Nanobody design against a Corynebacterium DNA-binding protein

The target is a Corynebacterium protein containing a methylated-DNA-[protein]-cysteine S-methyltransferase DNA binding domain.

Target sequence: MDDLHDRVGEVLALIDDGEVTGYGEIAGAIGVPRGARAVARALANGGFGWDLAAPVIPVGTVRGGQGRSRHFIVPEMGEGENSRSAGLARRAVSFTRDGDNLLIPTSQCLDADELAERLGLSGR

The site spans several helices and the loops around them, and the binder is a nanobody.

Starting nanobody: EVQLVESGGGLVQPGRSLTLSCAASGFLFDNSYTGWYRQAPGKQRELVAAIDVRLLSIADSVKGRFTISRDNAKNSIYLQMNSLRPEDTALYYCAADDDDVGVMYWGQGTQVTVSS

Predicted structure:
Amino acid sequence: MDDLHDRVGEVLALIDDGEVTGYGEIAGAIGVPRGARAVARALANGGFGWDLAAPVIPVGTVRGGQGRSRHFIVPEMGEGENSRSAGLARRAVSFTRDGDNLLIPTSQCLDADELAERLGLSGR
Amino acid sequence: EVQLVESGGGLVQPGRSLTLSCAASGFLFDNSYTGWYRQAPGKQRELVAAIDVRLLSIADSVKGRFTISRDNAKNSIYLQMNSLRPEDTALYYCAADDDDVGVMYWGQGTQVTVSS
């Protein structure tokens, strides 16, 4: 059964260059409450290309603090052209490097309501 | 209540191996971001190894010696530490991203001491 996989794929296609989002935001957009882990599973198993999946980042590192940070602090991961920084760069996402971390502006993050709105417009 | 509980730390001689475990309750690791961090006295906490969906991260200082793995059936992550060195001495923390709530959970840590 690939309904979740297909819904995740539809949302991924609606993320424009320069934008990022979280697993939970995608889950909210497709109507799967508390479904971030199911989205992560779909991304792990679903055969999506890295350029399509790269903008989905672990956003919880910011929200665990004061909620006032201007950047997500996201570890660099992967190797070569399959690294997070390479994927984000190919998607024109702005970031700076701080040691082993990437600082990604929070202003670039799509929330579930924005993704759901795009999903609704695409189906019209 | 979410709890991450590390175990497997201890005092070992250089060159030996340890396996750290982290079990979660109230939260499923699944394929979300999870990882191991460490903090030595007087130093900042640093990433040791992490898994996020299909990506893997291993700190340069431990590459080739440490391996992270995840067992979703046991809701646990592991850090296999081989060829331990005195500079690996630190408090090791398990961490997990709960992107549905927008927070990072942390364990209380397990001490690893590598000494002759």
């Amino acid at each position: 059964m690939d309904d979740l996989h297909d819904r995740v794929g539809e949302v991924l296609a609606l993320i424009d260059d320069g934008e990022v989002t979280g697993y939970g935001e995608i889950a909210g957009a497709i109507g799967v409450p508390r479904g971030a882990r199911a989205v992560a599973r779909a991304l792990a198993n679903g055969g999506f290309g890295w350029d399509l999946a790269a903008p989905v980042i672990p956003v919880g590192t910011v929200r665990g603090g004061q909620g006032r940070s201007r950047h997500f602090i996201v570890p660099e991961m992967g190797e070569g052209e399959n690294s997070r920084s390479a994927g984000l760069a190919r998607r024109a996402v702005s970031f700076t490097r701080d040691g082993d971390n990437l600082l990604i502006p929070t202003s670039q993050c799509l929330d579930a309501d924005e993704l759901a709105e795009r999903l609704g417009l695409s189906g019209r | 209540e979410v709890q991450l509980v590390e175990s497997g730390g201890g005092l070992v001689q250089p060159g030996r191996s340890l396996t750290l475990s982290c079990a979660a309750s109230g939260f499923l690791f699944d394929n979300s971001y999870t990882g191991w961090y460490r903090q030595a006295p007087g130093k900042q906490r640093e990433l040791v190894a992490a898994i996020d969906v299909r990506l893997l991260s291993i700190a340069d200082s431990v590459k080739g010696r440490f391996t992270i793995s995840r067992d979703n059936a046991k809701n646990s992550i592991y850090l296999q530490m081989n060829s331990l060195r005195p500079e690996d001495t630190a408090l090791y923390y398990c961490a997990a991203d709960d992107d549905d709530v927008g927070v990072m959970y942390w364990g209380q840590g397990t001490q690893v001491t590598v000494s002759s």

Nothing here comes from a binding experiment, as structures and outcomes alike are computed. Numbering runs sequentially along each chain and follows no antibody scheme.

In the starting model, CDR1 lies against the target's R37 and R41, CDR2 covers its Y23, M77 and R84, and CDR3 reaches its loops around G35 and G60. Each variant is made from the best design so far, the incumbent, and compared with it.

The first change is D52E in CDR2, where the aspartate hydrogen-bonds to target Y23, touches M77 and forms a salt bridge with R84. Predicted affinity rises, and this becomes the incumbent. Glutamate keeps both polar links and rests against target Y23 and P58, while binder A50 picks up M77. The extra methylene probably improves packing without giving up the charge pair.

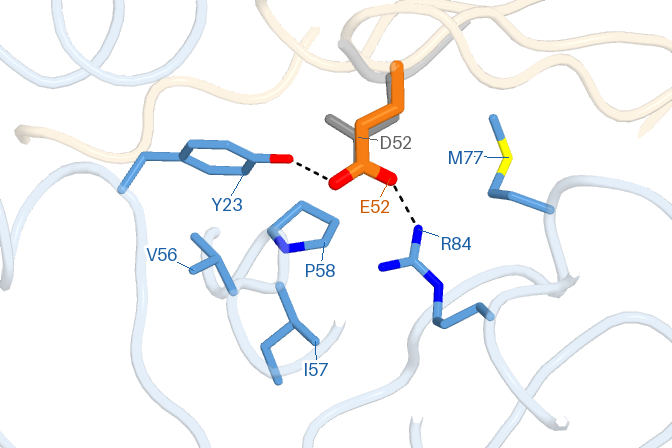
D52E, with the old side chain gray, the new one orange, and target residues including Y23, P58, M77 and R84 blue. These views use one predicted model apiece and draw its polar contacts as dashes; a bond that most other predictions lack is treated as absent in the text.

D99Y/G102N alters CDR3, where D99 hydrogen-bonds to the target backbone at Y23, G24 and V59, and G102 skims V59, G60 and R63. The pair is predicted to be tolerated, without gain, so the incumbent stays. Y99 lies against target Y23, A36 and P58, and N102 hydrogen-bonds to E25. These contacts may simply offset the lost backbone bonds.

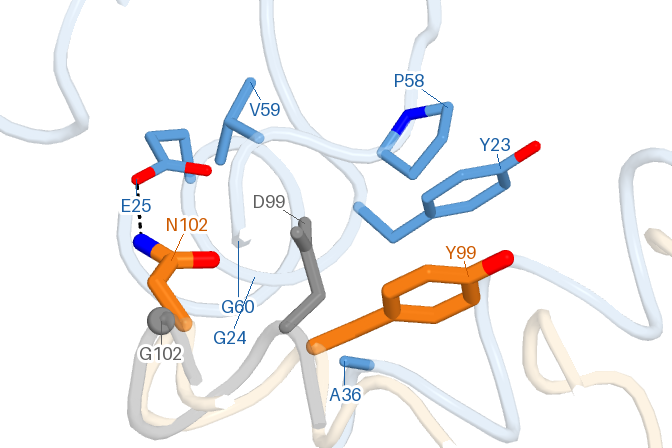
D99Y/G102N beside target Y23, E25, A36, P58 and V59.

Y33W/D100L replaces a CDR1 tyrosine resting on target P58 and P75, and a CDR3 aspartate bonded to the backbone of target G35 and A36. Predicted affinity falls sharply, and the binder cannot be placed reliably. Crowding by tryptophan or loss of the aspartate's bonds could each be responsible.

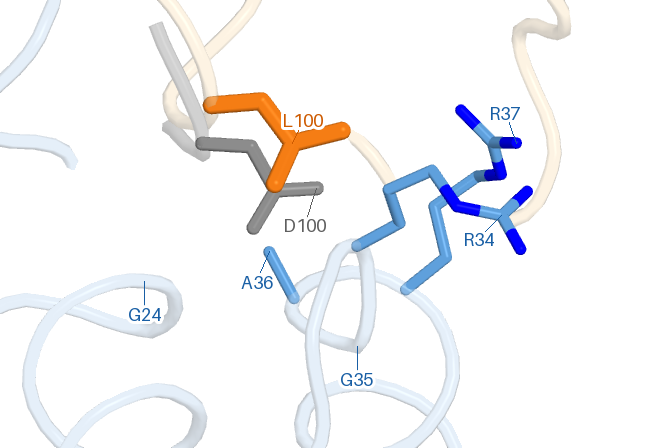
D100L beside target R34, G35 and A36.

F27E changes a CDR1 phenylalanine with no consistent target contact. The variant comes out level in the prediction and is not kept. The backbone of E27 bonds to target R37, but binder L28 and D30 lose their packing against that arginine, perhaps an even trade.

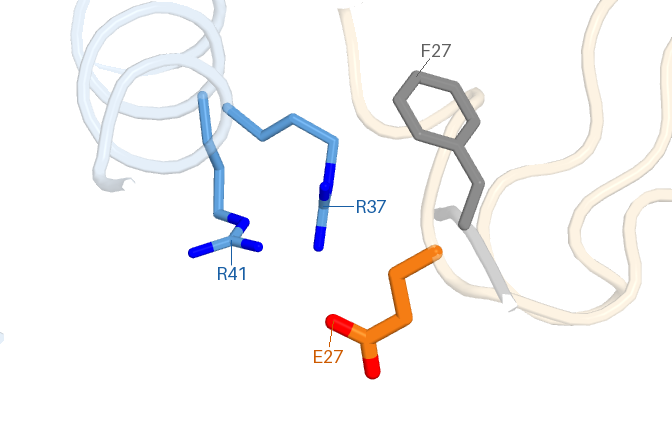
F27E near target R37 and R41, with the old binder laid onto the new pose.

Next is G102N alone, at the glycine that skims target V59, G60 and R63. Predicted affinity holds steady, and the incumbent stands. The asparagine touches target G60 but makes no bond to E25, so that bond may depend on what occupies binder position 99.

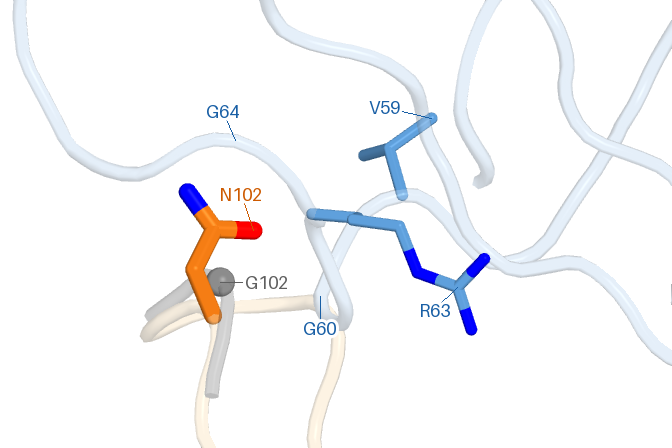
G102N beside target V59, G60, R63 and G64.

L28N replaces a CDR1 leucine that leans on target R37. The change is predicted to be neutral and is set aside. Asparagine leans on the same arginine, suggesting that this contact does not require a hydrophobic side chain.

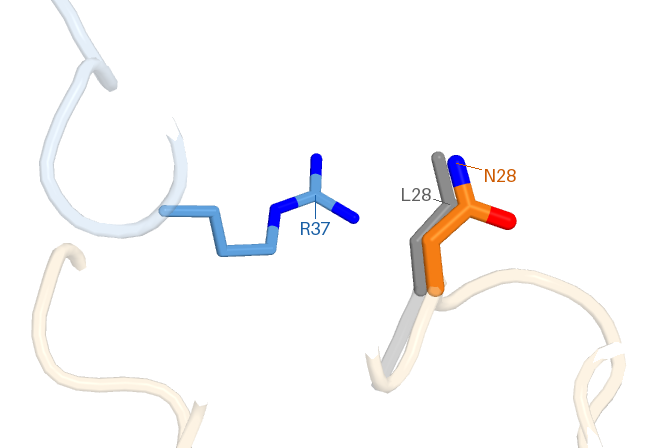
L28N beside target R37.

I51V trims a CDR2 residue that only grazes target M77. The prediction is essentially unchanged, and isoleucine stays. Valine grazes M77 too, so the missing carbon presumably does little at the interface.

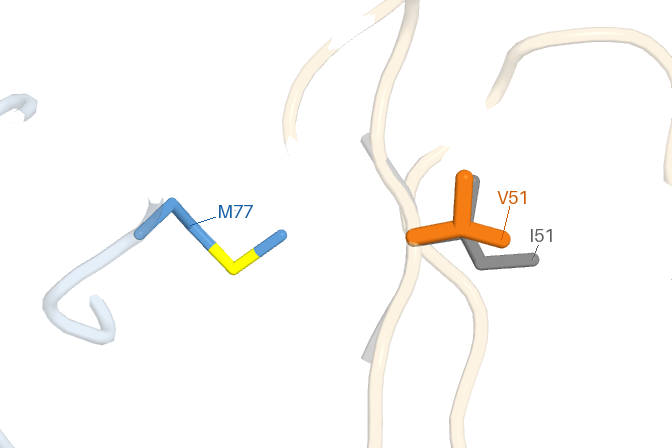
I51V near target M77.

V103L lengthens a CDR3 residue in marginal contact with target G60. This is expected to leave affinity about where it is, and it is not carried forward. Leucine remains just as peripheral, and binder V53 loses contact with target A40 at no evident cost.

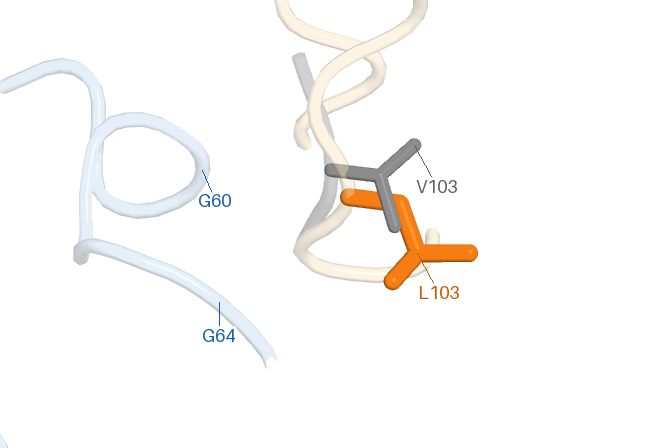
V103L near target G60 and G64.

E52W replaces the glutamate that links target Y23 and R84 and touches P58. The variant comes out far behind in the prediction, with no dependable arrangement of the complex. An indole cannot form the salt bridge and is probably too large for the space.

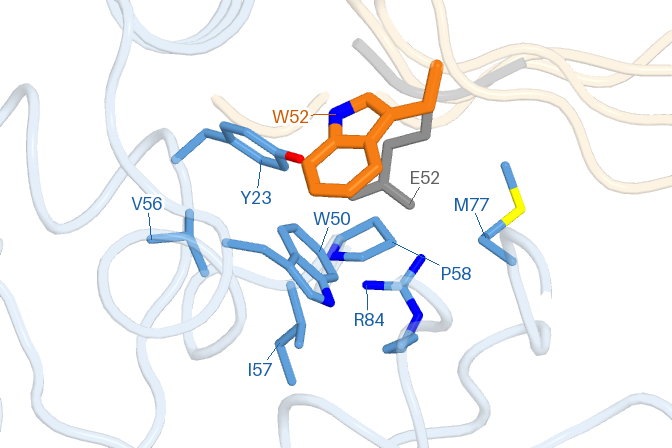
E52W laid onto the earlier design's pose, among target Y23, W50, P58, M77 and R84.

E52Y puts tyrosine in place of that same partner of target Y23 and R84. It is predicted to be severely damaging, and again the binder's placement is uncertain. A hydroxyl on a ring is apparently no substitute for a carboxylate, although size and charge are not separated here.

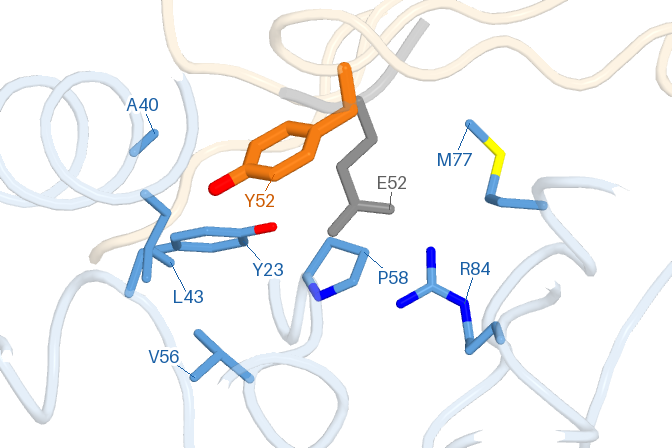
E52Y laid onto the earlier design's pose, among target Y23, P58, M77 and R84.

D30S/D100N changes the CDR1 aspartate paired with target R41 and the CDR3 aspartate bonded to target G35 and A36. Predicted affinity falls steeply, leaving no trustworthy model of the contacts. Removing negative charge opposite an arginine-rich surface is a plausible cause, but neither change can be blamed individually.

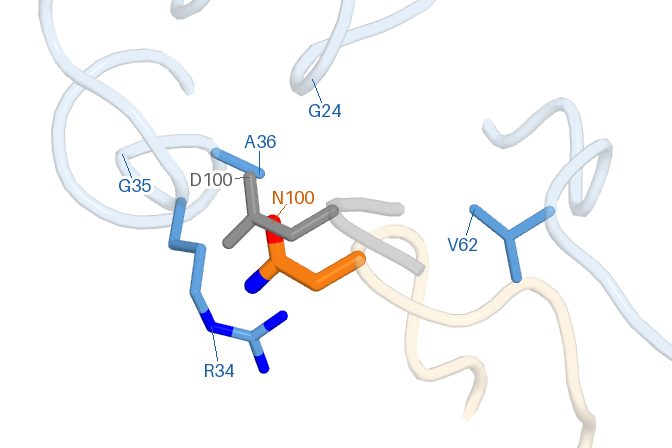
D100N beside target R34, G35 and A36.

S57G removes a CDR2 side chain from a residue that bonds to the backbone of target E76 and touches M77. The variant comes out ahead in the prediction and becomes the incumbent. Glycine hardly reaches either residue, and binder D30 loses its packing with target R37, so the contacts do not explain the gain. Greater backbone freedom is one possibility.

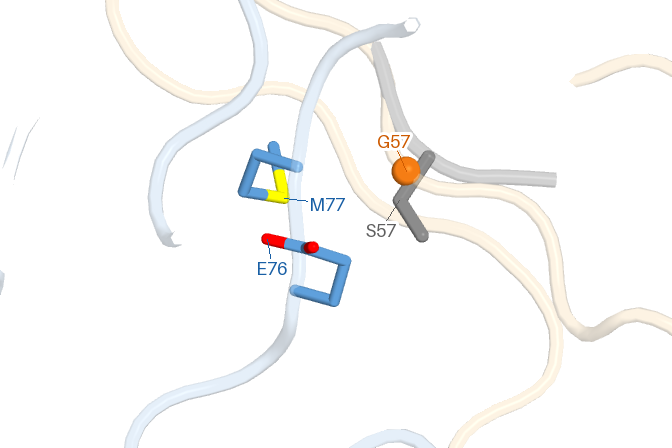
S57G beside target E76 and M77.

D100Q alters only the binder aspartate that sits against target R34 and A36 and bonds to the G35 and A36 backbone. It is expected to reduce affinity greatly. Glutamine keeps those bonds and the R34 contact, though it loses the packing with A36. Hydrogen bonding alone therefore seems insufficient: the start of a helix, next to an arginine, probably favors a short, negatively charged side chain.

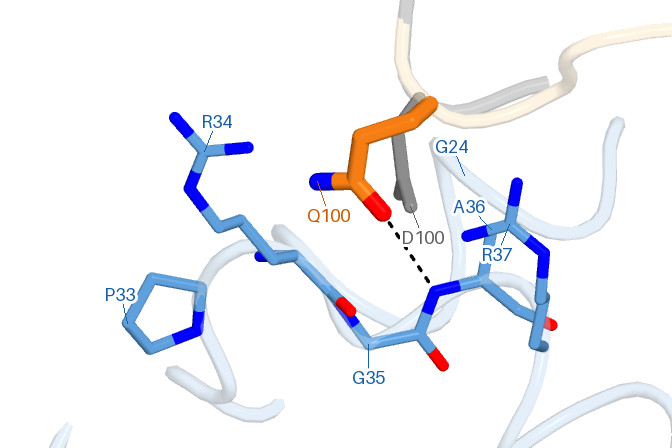
D100Q beside target R34, G35, A36 and R37.

A50Y/D99L changes the CDR2 alanine touching target M77 and the CDR3 aspartate, now bonded to the target backbone at Y23, V59 and G60. The pair is predicted to be highly damaging, and no convincing complex emerges. Tyrosine may not fit, and leucine cannot make the aspartate's side-chain bonds; either could account for the loss.

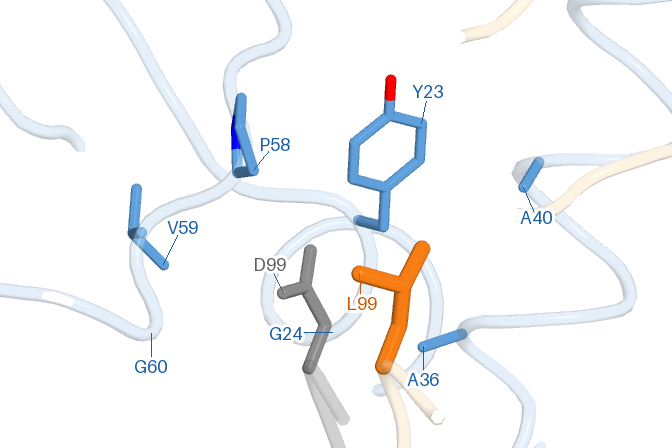
D99L among target Y23, G24, P58, V59 and G60.

G57F adds a ring where the binder's glycine scarcely meets target E76 and M77. Predicted affinity is about the same, so glycine stays. Phenylalanine contacts M77 and the target's own D100. There seems to be room here, but little reward for filling it.

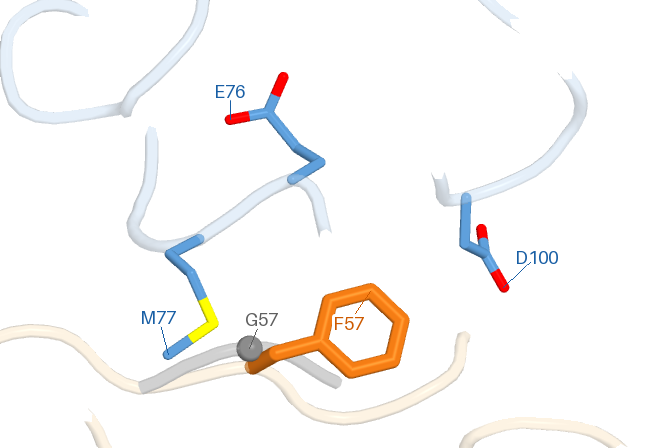
G57F beside target E76, M77 and D100.

M104E introduces a charge at a CDR3 methionine resting on target G60. Predicted affinity falls. Glutamate only brushes target T61 and G64, while binder D97 loses its backbone bond to G60 and D99 loses those to Y23 and V59. Methionine may help hold the whole loop in position.

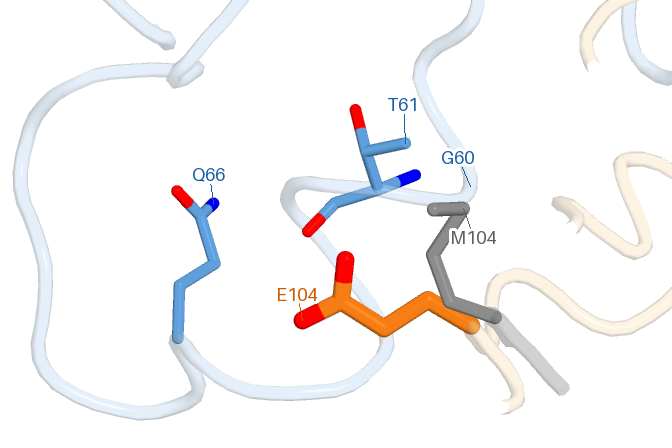
M104E near target G60, T61 and Q66.

D99F/G102N replaces the aspartate bonded to target Y23, V59 and G60, along with the glycine skimming V59 and G60. The pair is predicted to be advantageous and becomes the incumbent. F99 settles against target Y23 and P58, and N102 bonds to E25 and touches V59, although binder D30 loses its salt bridge with target R41. Phenylalanine may suit this patch better than tyrosine because it has no hydroxyl to accommodate, but the tyrosine variant also lacked S57G. D99F is not isolated here, so the gain belongs to the pair.

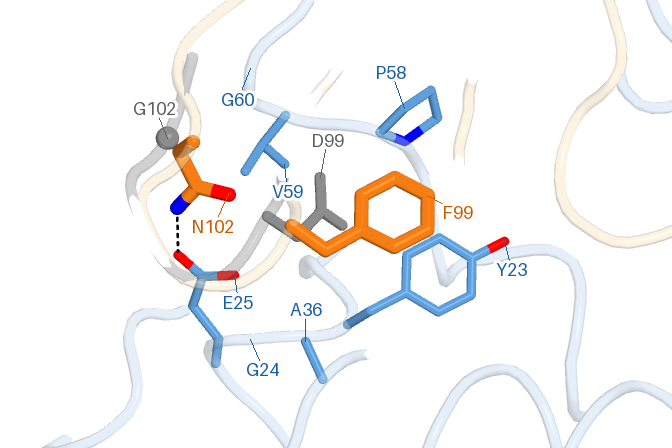
D99F/G102N beside target Y23, E25, P58 and V59.

F99L swaps the ring lying on target Y23 and P58 for a branched aliphatic group. The variant comes out far behind in the prediction. Leucine touches the same residues and binder D30 regains its salt bridge, but D97 loses its bond to target G60. The broad aromatic face probably provides a fit that hydrophobicity alone does not.

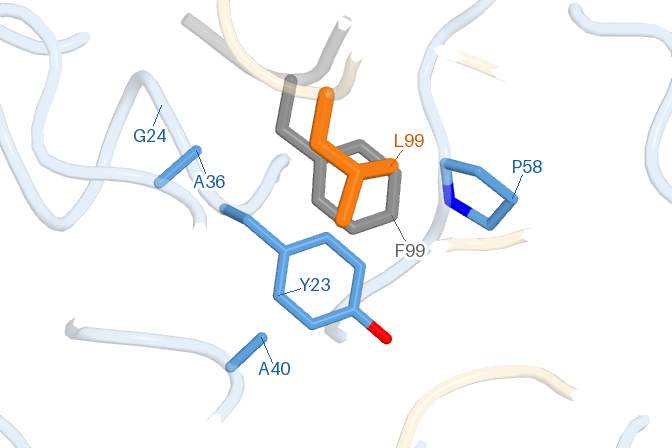
F99L among target Y23, A36, A40 and P58.

The best design overall is D52E/S57G/D99F/G102N. It comes out far ahead of the starting nanobody in the prediction, with a confidently modelled interface.

Final nanobody: EVQLVESGGGLVQPGRSLTLSCAASGFLFDNSYTGWYRQAPGKQRELVAAIEVRLLGIADSVKGRFTISRDNAKNSIYLQMNSLRPEDTALYYCAADDFDVNVMYWGQGTQVTVSS

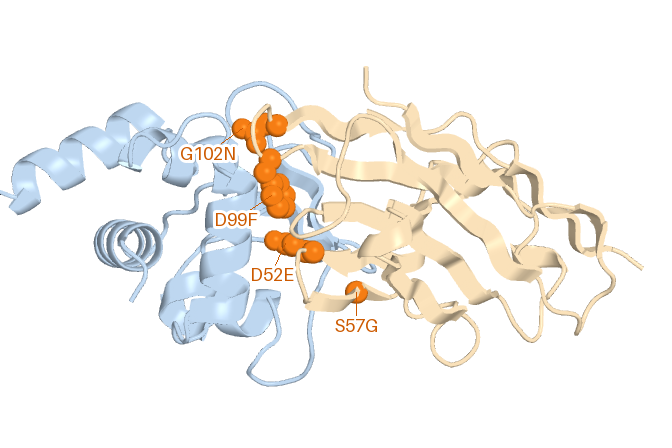
The final complex, with the target pale blue, the binder pale orange and the side chains that differ from the start as orange spheres.

The predictions favor a binder with well-placed acids: glutamate at 52, between target Y23 and R84, and aspartate at 100, against the target backbone at G35 and A36. They also favor phenylalanine at 99 on target Y23 and P58, together with asparagine at 102 reaching target E25. Methionine is preferred to glutamate at binder position 104, and glycine to serine at 57, where phenylalanine does about as well as glycine. Binder positions 27, 28, 51 and 103 accept the changes tried without benefit.

The changes to avoid, by the same predictions, are large aromatics at 52, glutamine at 100, leucine at 99 and an acid at 104. Y33W, D30S, A50Y, D100L and D100N appear only in damaging pairs, so they are suspect, but their individual effects remain unknown.